# Fitting a nanobody to ribosomal protein uL24

How does a binder grip a surface that mixes exposed strand backbone, small nonpolar side chains and charged groups? Polar atoms buried there need partners, while nonpolar patches need a close fit. The target is the large ribosomal subunit protein uL24 from Bacteria candidate phyla, and the binder is a nanobody.

Target sequence: MFTVIKNTNLKKGDNVAVLAGKDKGKTGKVISVDRKTMRVTVEAINMHTRFEKKHTGKPGQKISFPAPMSASKLILVCPNCAKGTRIGHQILENGKKQRICKKCKKAI

Starting binder: QVQLVESGGGLVQAGGSLRLSCAASGFPIRYNIIYWYRQAPGKEREWVAAISTSGSNKEYADSVKGRFTISRDNAKNTVYLQMNSLKPEDTAVYYCYVYRGGGYWGQGTQVTVSA

Predicted structure:
Amino acid sequence: MFTVIKNTNLKKGDNVAVLAGKDKGKTGKVISVDRKTMRVTVEAINMHTRFEKKHTGKPGQKISFPAPMSASKLILVCPNCAKGTRIGHQILENGKKQRICKKCKKAI
Amino acid sequence: QVQLVESGGGLVQAGGSLRLSCAASGFPIRYNIIYWYRQAPGKEREWVAAISTSGSNKEYADSVKGRFTISRDNAKNTVYLQMNSLKPEDTAVYYCYVYRGGGYWGQGTQVTVSA
Repeated sequence: MFTVIKNTNLKKGDNVAVLAGKDKGKTGKVISVDRKTMRVTVEAINMHTRFEKKHTGKPGQKISFPAPMSASKLILVCPNCAKGTRIGHQILENGKKQRICKKCKKAI
Repeated sequence: QVQLVESGGGLVQAGGSLRLSCAASGFPIRYNIIYWYRQAPGKEREWVAAISTSGSNKEYADSVKGRFTISRDNAKNTVYLQMNSLKPEDTAVYYCYVYRGGGYWGQGTQVTVSA
């Protein structure tokens, strides 16, 4: 079975909402985007636990961290119109790409 | 049932201060970014401030930076907006907002700043 990985337009600093799964309804700020895997790490979302290895004289310890998750489970919350939205693009005169909200059409 | 109730609005002279509160019910705010928006007469509603789930990240519109401070008390399920150095241009209805499976707005609180 093949999983289709969508090309994500999310950036570090975006506010996103979780659409499905155990974290459905939660929101958080994007910490990082891995373009090779199309996975996104979001503050306080998809929290996992790992064991941190000991250092001299002390036992290891448990830590919690937000694990990367599929961008397909996330939606941008537009800072202008406050709606969950898809991200569009336009090309500026200088050739640079600018993100726009597909619902209100304003720059993100 | 998700509900947000704003309070603390009123009439104040320019240069004055007000503190707005947004009391949430039906969900614990610790899992959601909380926003303040405002709408002046005859204008589109505009974003004012946002606060991350932990409160460690706070963002403001340029027009209010240095004058407004957003904060949260997750134990009281409440978000605050401290508004200092108020200007007549700050006159608007102020709304608390959360996105949680959809957008939820409070009913708003009127802030009027007289010259």

All structures and binding outcomes here are computed, not measured. Numbering runs sequentially along each chain rather than by an antibody scheme. Each mutant alters the baseline, the best binder so far, and is compared with it.

## 1. Position 33

Is binding lost with I33V?

Prediction: Yes, it declines sharply. In CDR1, Ile33 packs against target Asn15, Thr27 and Gly28, with a backbone hydrogen bond to Thr27. Valine is one carbon smaller and may loosen that fit, but the mutant has no reliable pose to inspect.

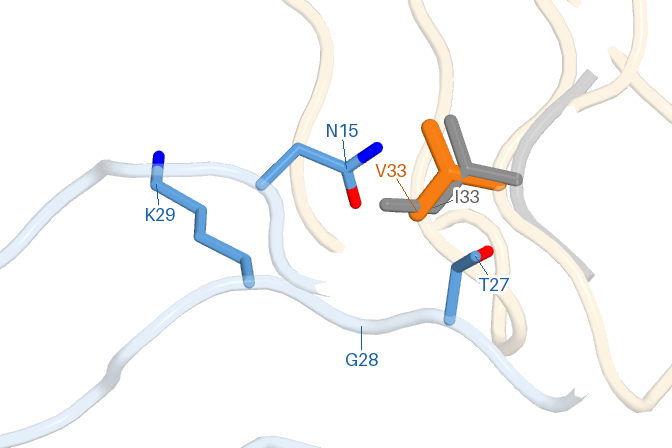
I33V beside target Asn15, Thr27, Gly28 and Lys29, with the old side chain gray, the new one orange and target residues blue. Each close-up shows one of several predicted models, with close polar atoms joined by dashes; the text counts only contacts that most of the models share.

## 2. Positions 32, 57 and 58

Does N32F+N57S+K58P weaken or strengthen association with the target?

Prediction: It strengthens it, and this becomes the baseline. Phe32 trades asparagine's hydrogen bond to the target Gly25 backbone for packing against Gly25 and Lys26. In CDR2, Ser57 settles against target Lys29, which Asn57 only grazed, while position 58 still makes no lasting contact. Binder Ser54 gains a hydrogen bond to target Glu43, and binder Arg100 loses its packing on Gly25. No single mutation can claim the gain.

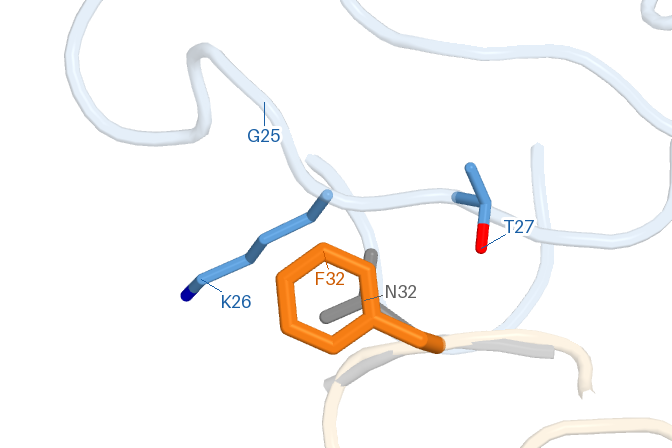
N32F beside target Gly25, Lys26 and Thr27.

## 3. Positions 32, 53 and 54

Does F32G+T53N+S54P strengthen the binder's hold?

Prediction: No, it gets much weaker, with no dependable pose. Glycine removes the ring lying on target Lys26, and proline removes the hydroxyl available to target Glu43. Either could matter, as could replacing the lightly engaged Thr53.

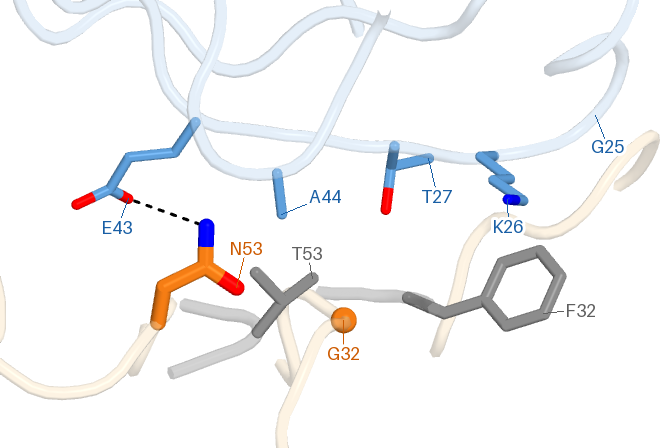
T53N and F32G near target Gly25, Lys26, Thr27, Glu43 and Ala44.

## 4. Position 99

Does Y99L affect binding?

Prediction: It seems to, as binding weakens. In CDR3, Tyr99 covers target Ala17, Val77, Lys83 and Gly84, whereas leucine keeps only Val77. This patch probably needs a broader side chain.

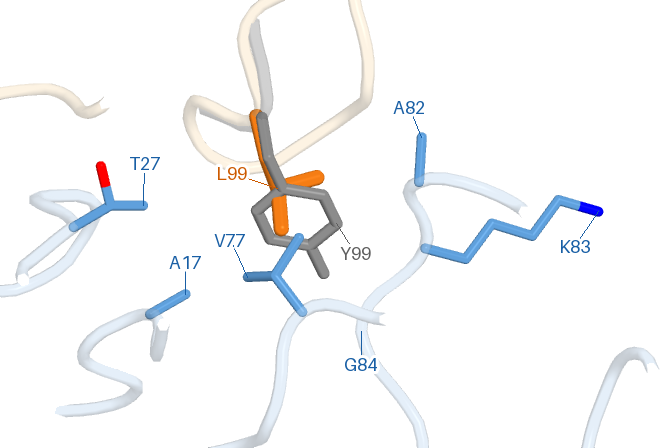
Y99L near target Ala17, Val77, Lys83 and Gly84.

## 5. Positions 32, 97 and 101

Is binding lost with F32M+Y97R+G101D?

Prediction: Yes, it falls steeply, and the placement becomes uncertain. Methionine replaces the ring on target Lys26. Arginine replaces CDR3's Tyr97, which packs on target Ala82 and hydrogen-bonds to its backbone, and aspartate arrives near target Gly25. The new charges may lack partners, though their effects cannot be separated.

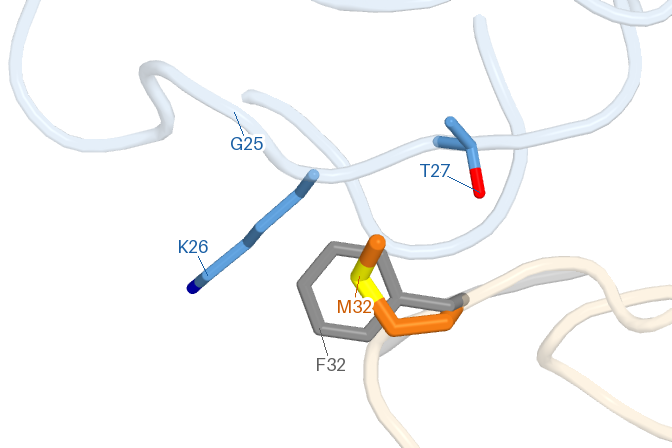
F32M laid onto the baseline pose, beside target Gly25, Lys26 and Thr27.

## 6. Position 99

Does Y99F weaken or strengthen the association?

Prediction: It strengthens it, giving a new baseline. Phenylalanine keeps the packing on target Ala17, Val77, Lys83 and Gly84. Tyrosine's hydroxyl had no evident bonding partner, so removing it may spare the cost of burying a polar group.

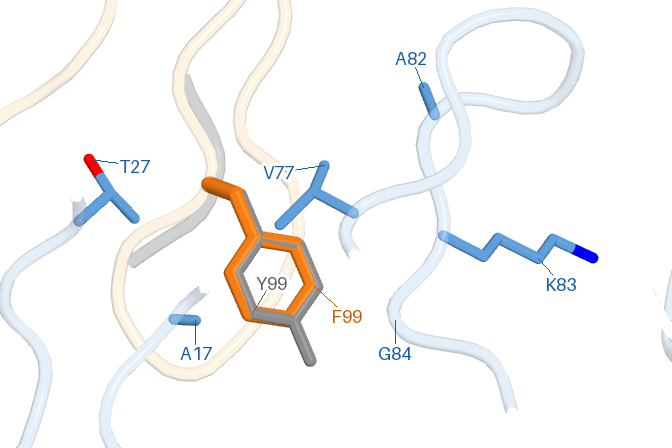
Y99F near target Ala17, Val77, Lys83 and Gly84.

## 7. Positions 31, 33 and 52

Does Y31R+I33S+S52L strengthen the hold?

Prediction: No, it becomes far weaker, with no trustworthy pose. Tyr31 in CDR1 packs on target Lys26, where arginine could be repelled. Serine shrinks the packing surface at 33, and leucine adds nonpolar bulk near target Glu43. Any of these might contribute.

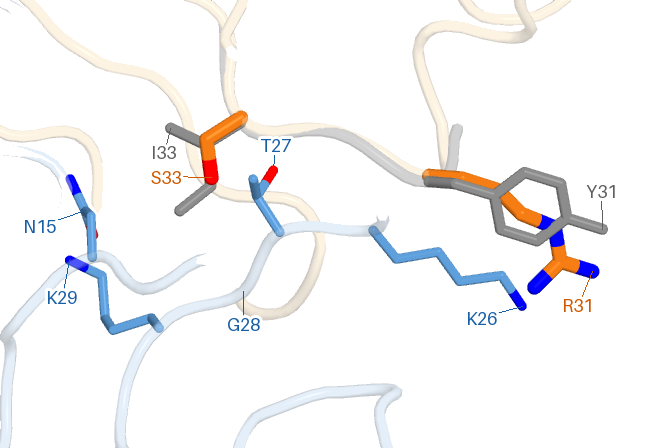
I33S and Y31R laid onto the baseline pose, near target Asn15, Lys26, Thr27 and Gly28.

## 8. Positions 52, 57 and 99

Does S52D+S57R+F99S affect binding?

Prediction: It seems to, as binding weakens greatly and no clear pose emerges. Aspartate near target Glu43 and arginine near target Lys29 both bring like charges together. Serine also removes the ring at 99, so there are several plausible causes.

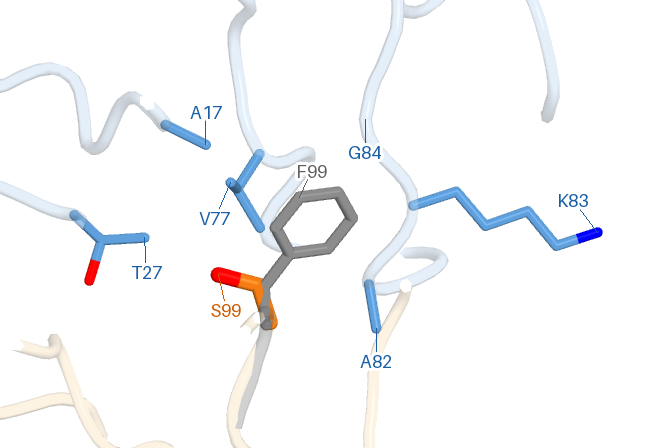
F99S laid onto the baseline pose, near target Ala17, Val77, Lys83 and Gly84.

## 9. Positions 31, 53 and 97

Is binding lost with Y31W+T53V+Y97N?

Prediction: Yes, it drops heavily, leaving the pose unresolved. Tryptophan enlarges the ring on target Lys26, valine removes a hydroxyl near target Glu43, and asparagine offers target Ala82 less nonpolar surface. Which matters most is unknown.

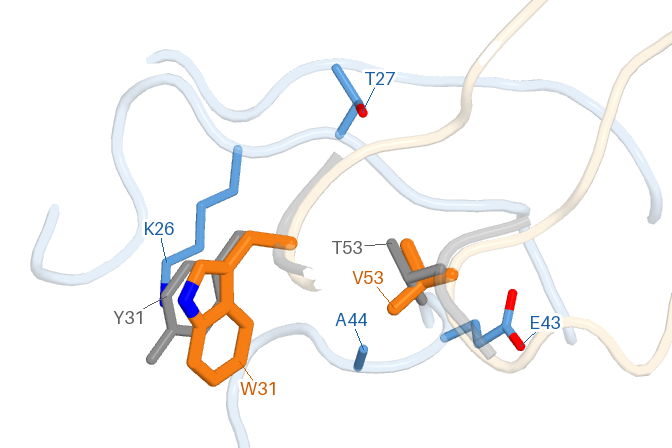
Y31W and T53V near target Lys26, Thr27, Glu43 and Ala44.

## 10. Position 31

Does Y31A weaken or strengthen the association?

Prediction: It weakens it. Like tyrosine, alanine touches target Lys26 and keeps the backbone-to-backbone hydrogen bond with Thr27. The contacts alone don't explain the decline, though a methyl group presumably covers less of the lysine than a ring does.

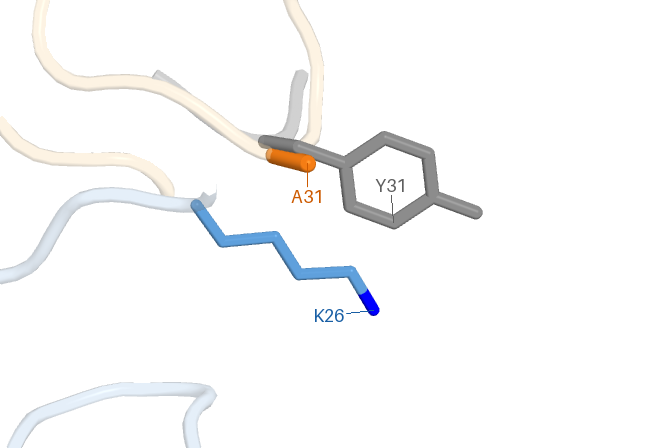
Y31A beside target Lys26.

## 11. Positions 33 and 97

Does I33V+Y97M strengthen the hold?

Prediction: Yes, and this mutant becomes the baseline. Val33 keeps all of isoleucine's contacts. Met97 still packs on target Ala82 but gives up the hydrogen bond, and binder Tyr37 stops packing there. Binder Ser52 and Thr53 gain hydrogen bonds to target Glu43, and Ser52 now rests against target Lys29. Since I33V alone fared badly in the starting binder, its effect appears to depend on the surrounding residues.

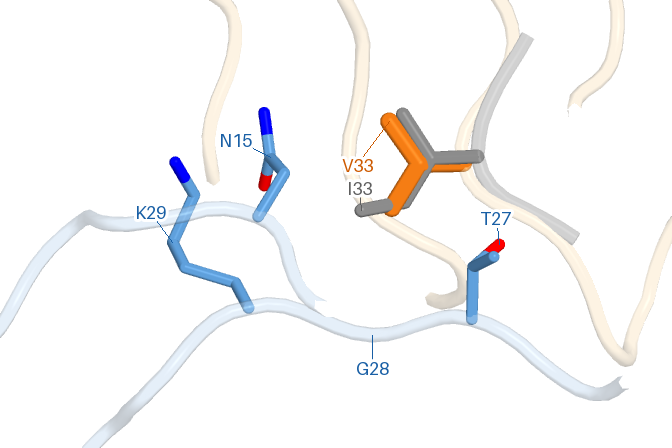
I33V beside target Asn15, Thr27, Gly28 and Lys29.

## 12. Position 99

Does F99R affect binding?

Prediction: It seems to, as binding weakens drastically and the pose becomes unreliable. The baseline's Phe99 covers target Ala17, Val77, Lys83, Gly84 and now Thr27. Arginine probably fits poorly because it brings a positive charge to a largely nonpolar patch beside a lysine.

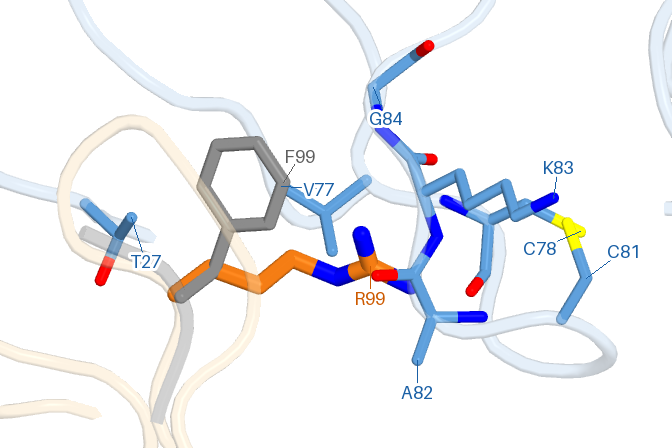
F99R laid onto the baseline pose, near target Thr27, Val77, Ala82, Lys83 and Gly84.

## 13. Position 31

Is binding lost with Y31I?

Prediction: Yes, it declines severely, with no convincing pose. Alanine cost less, so losing the ring on target Lys26 is unlikely to be the whole story. Isoleucine branches close to the backbone and may disturb the hydrogen bond to target Thr27.

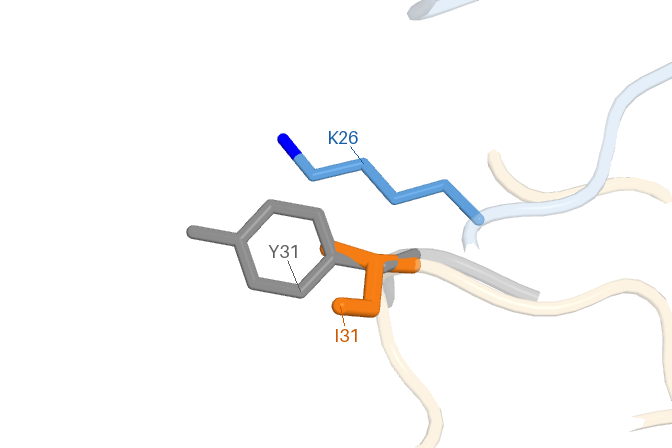
Y31I beside target Lys26.

## 14. Positions 33 and 99

Does V33L+F99Q weaken or strengthen the association?

Prediction: It weakens it greatly, and the binder cannot be placed with confidence. Leucine changes the shape presented to target Asn15, Thr27 and Gly28, while glutamine puts a polar amide where the ring met target Val77. The latter fits the earlier pattern at 99, but neither is isolated.

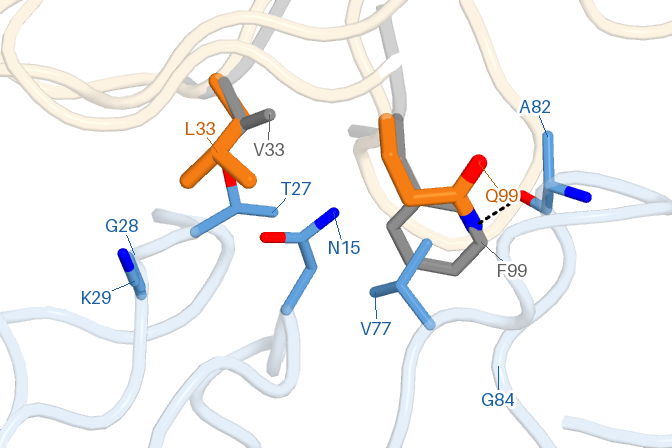
F99Q and V33L near target Asn15, Thr27, Gly28, Val77 and Gly84.

## 15. Positions 57 and 97

Does S57T+M97T strengthen the hold?

Prediction: No, it gets much weaker, and the pose is in doubt. An added methyl at 57 may crowd target Lys29, while the shorter threonine at 97 may fall short of target Ala82.

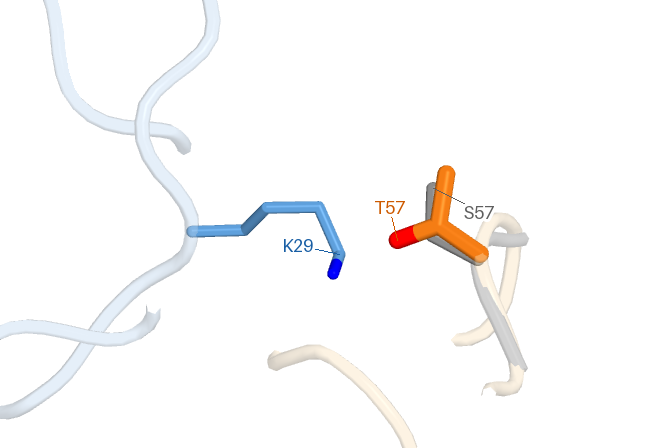
S57T laid onto the baseline pose, beside target Lys29.

## 16. Positions 32, 57 and 100

Does F32V+S57A+R100P affect binding?

Prediction: It seems to, as binding weakens sharply, with no settled pose. Valine offers target Lys26 less surface, and alanine removes a hydroxyl beside target Lys29. Arg100 only brushes target Gly25, but proline could reshape CDR3 next to Phe99. The cause remains open.

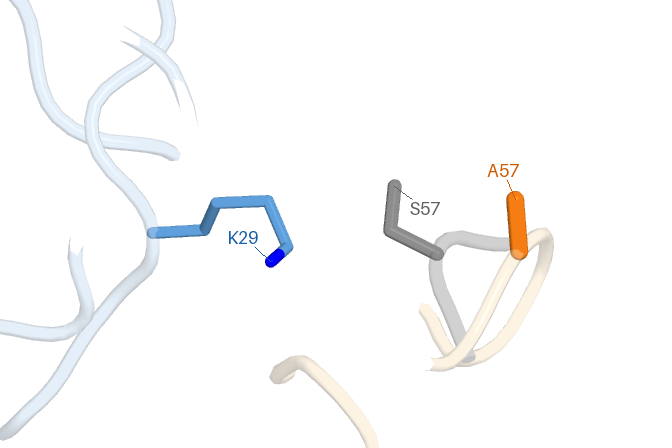
S57A laid onto the baseline pose, beside target Lys29.

## 17. Positions 32 and 52

Is binding lost with F32Q+S52N?

Prediction: No, it is roughly preserved, and the baseline stays. Gln32 keeps the packing on target Lys26 and adds hydrogen bonds to Thr27 and the backbones of Gly25 and Thr27. Asn52 retains serine's contacts with target Lys29 and Glu43, and binder Ser54 gains a backbone hydrogen bond to Glu43. The extra bonds may only repay the cost of stripping water from polar groups.

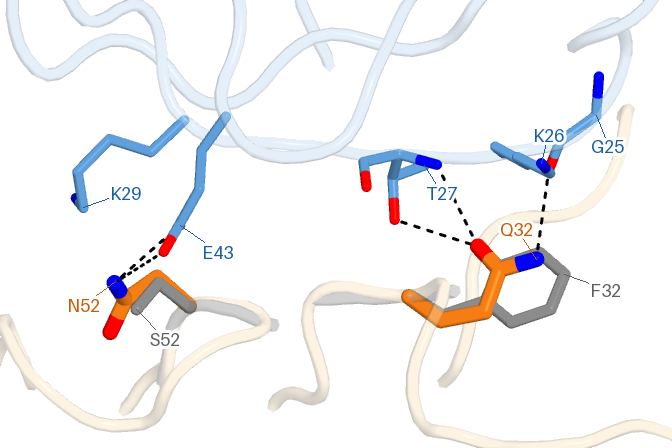
F32Q and S52N near target Gly25, Lys26, Thr27, Lys29 and Glu43.

## What this target wants

The best design is mutant 11, which carries N32F+I33V+N57S+K58P+Y97M+Y99F. It has a confidently modelled interface and is predicted to bind far better than the start.

Final binder: QVQLVESGGGLVQAGGSLRLSCAASGFPIRYFVIYWYRQAPGKEREWVAAISTSGSSPEYADSVKGRFTISRDNAKNTVYLQMNSLKPEDTAVYYCMVFRGGGYWGQGTQVTVSA

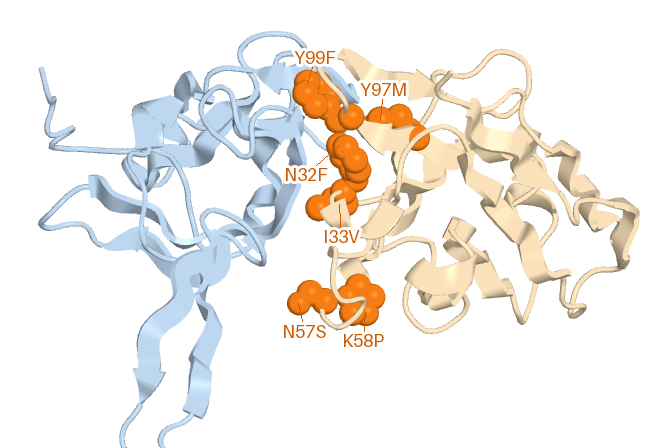
The final complex, with the target pale blue, the binder pale orange and side chains that differ from the start as orange spheres.

In CDR3, the predictions favor phenylalanine at 99 over the target's Ala17 and Val77 patch, with methionine at 97 against target Ala82. In CDR1, they favor tyrosine at 31, packed on target Lys26 and backbone-bonded to Thr27. Position 32 accepts phenylalanine, or glutamine when accompanied by Asn52. Position 33 takes isoleucine or, in the right context, valine.

In CDR2, they favor small, neutral polar residues at 52, 53 and 54 to bond with target Glu43, and serine at 57 beside target Lys29. Binder Glu44 and Glu59 form salt bridges with target Lys106 and Lys29 respectively, while framework Tyr37, Trp47 and Trp105 cover target Pro79 and Ala82. None of these five binder positions is tested by mutation.

The clearest things to avoid are leucine or arginine at 99 and alanine or isoleucine at 31. Placing like charges together and putting short polar residues at 97 also look unfavorable, though that evidence comes only from combined mutations.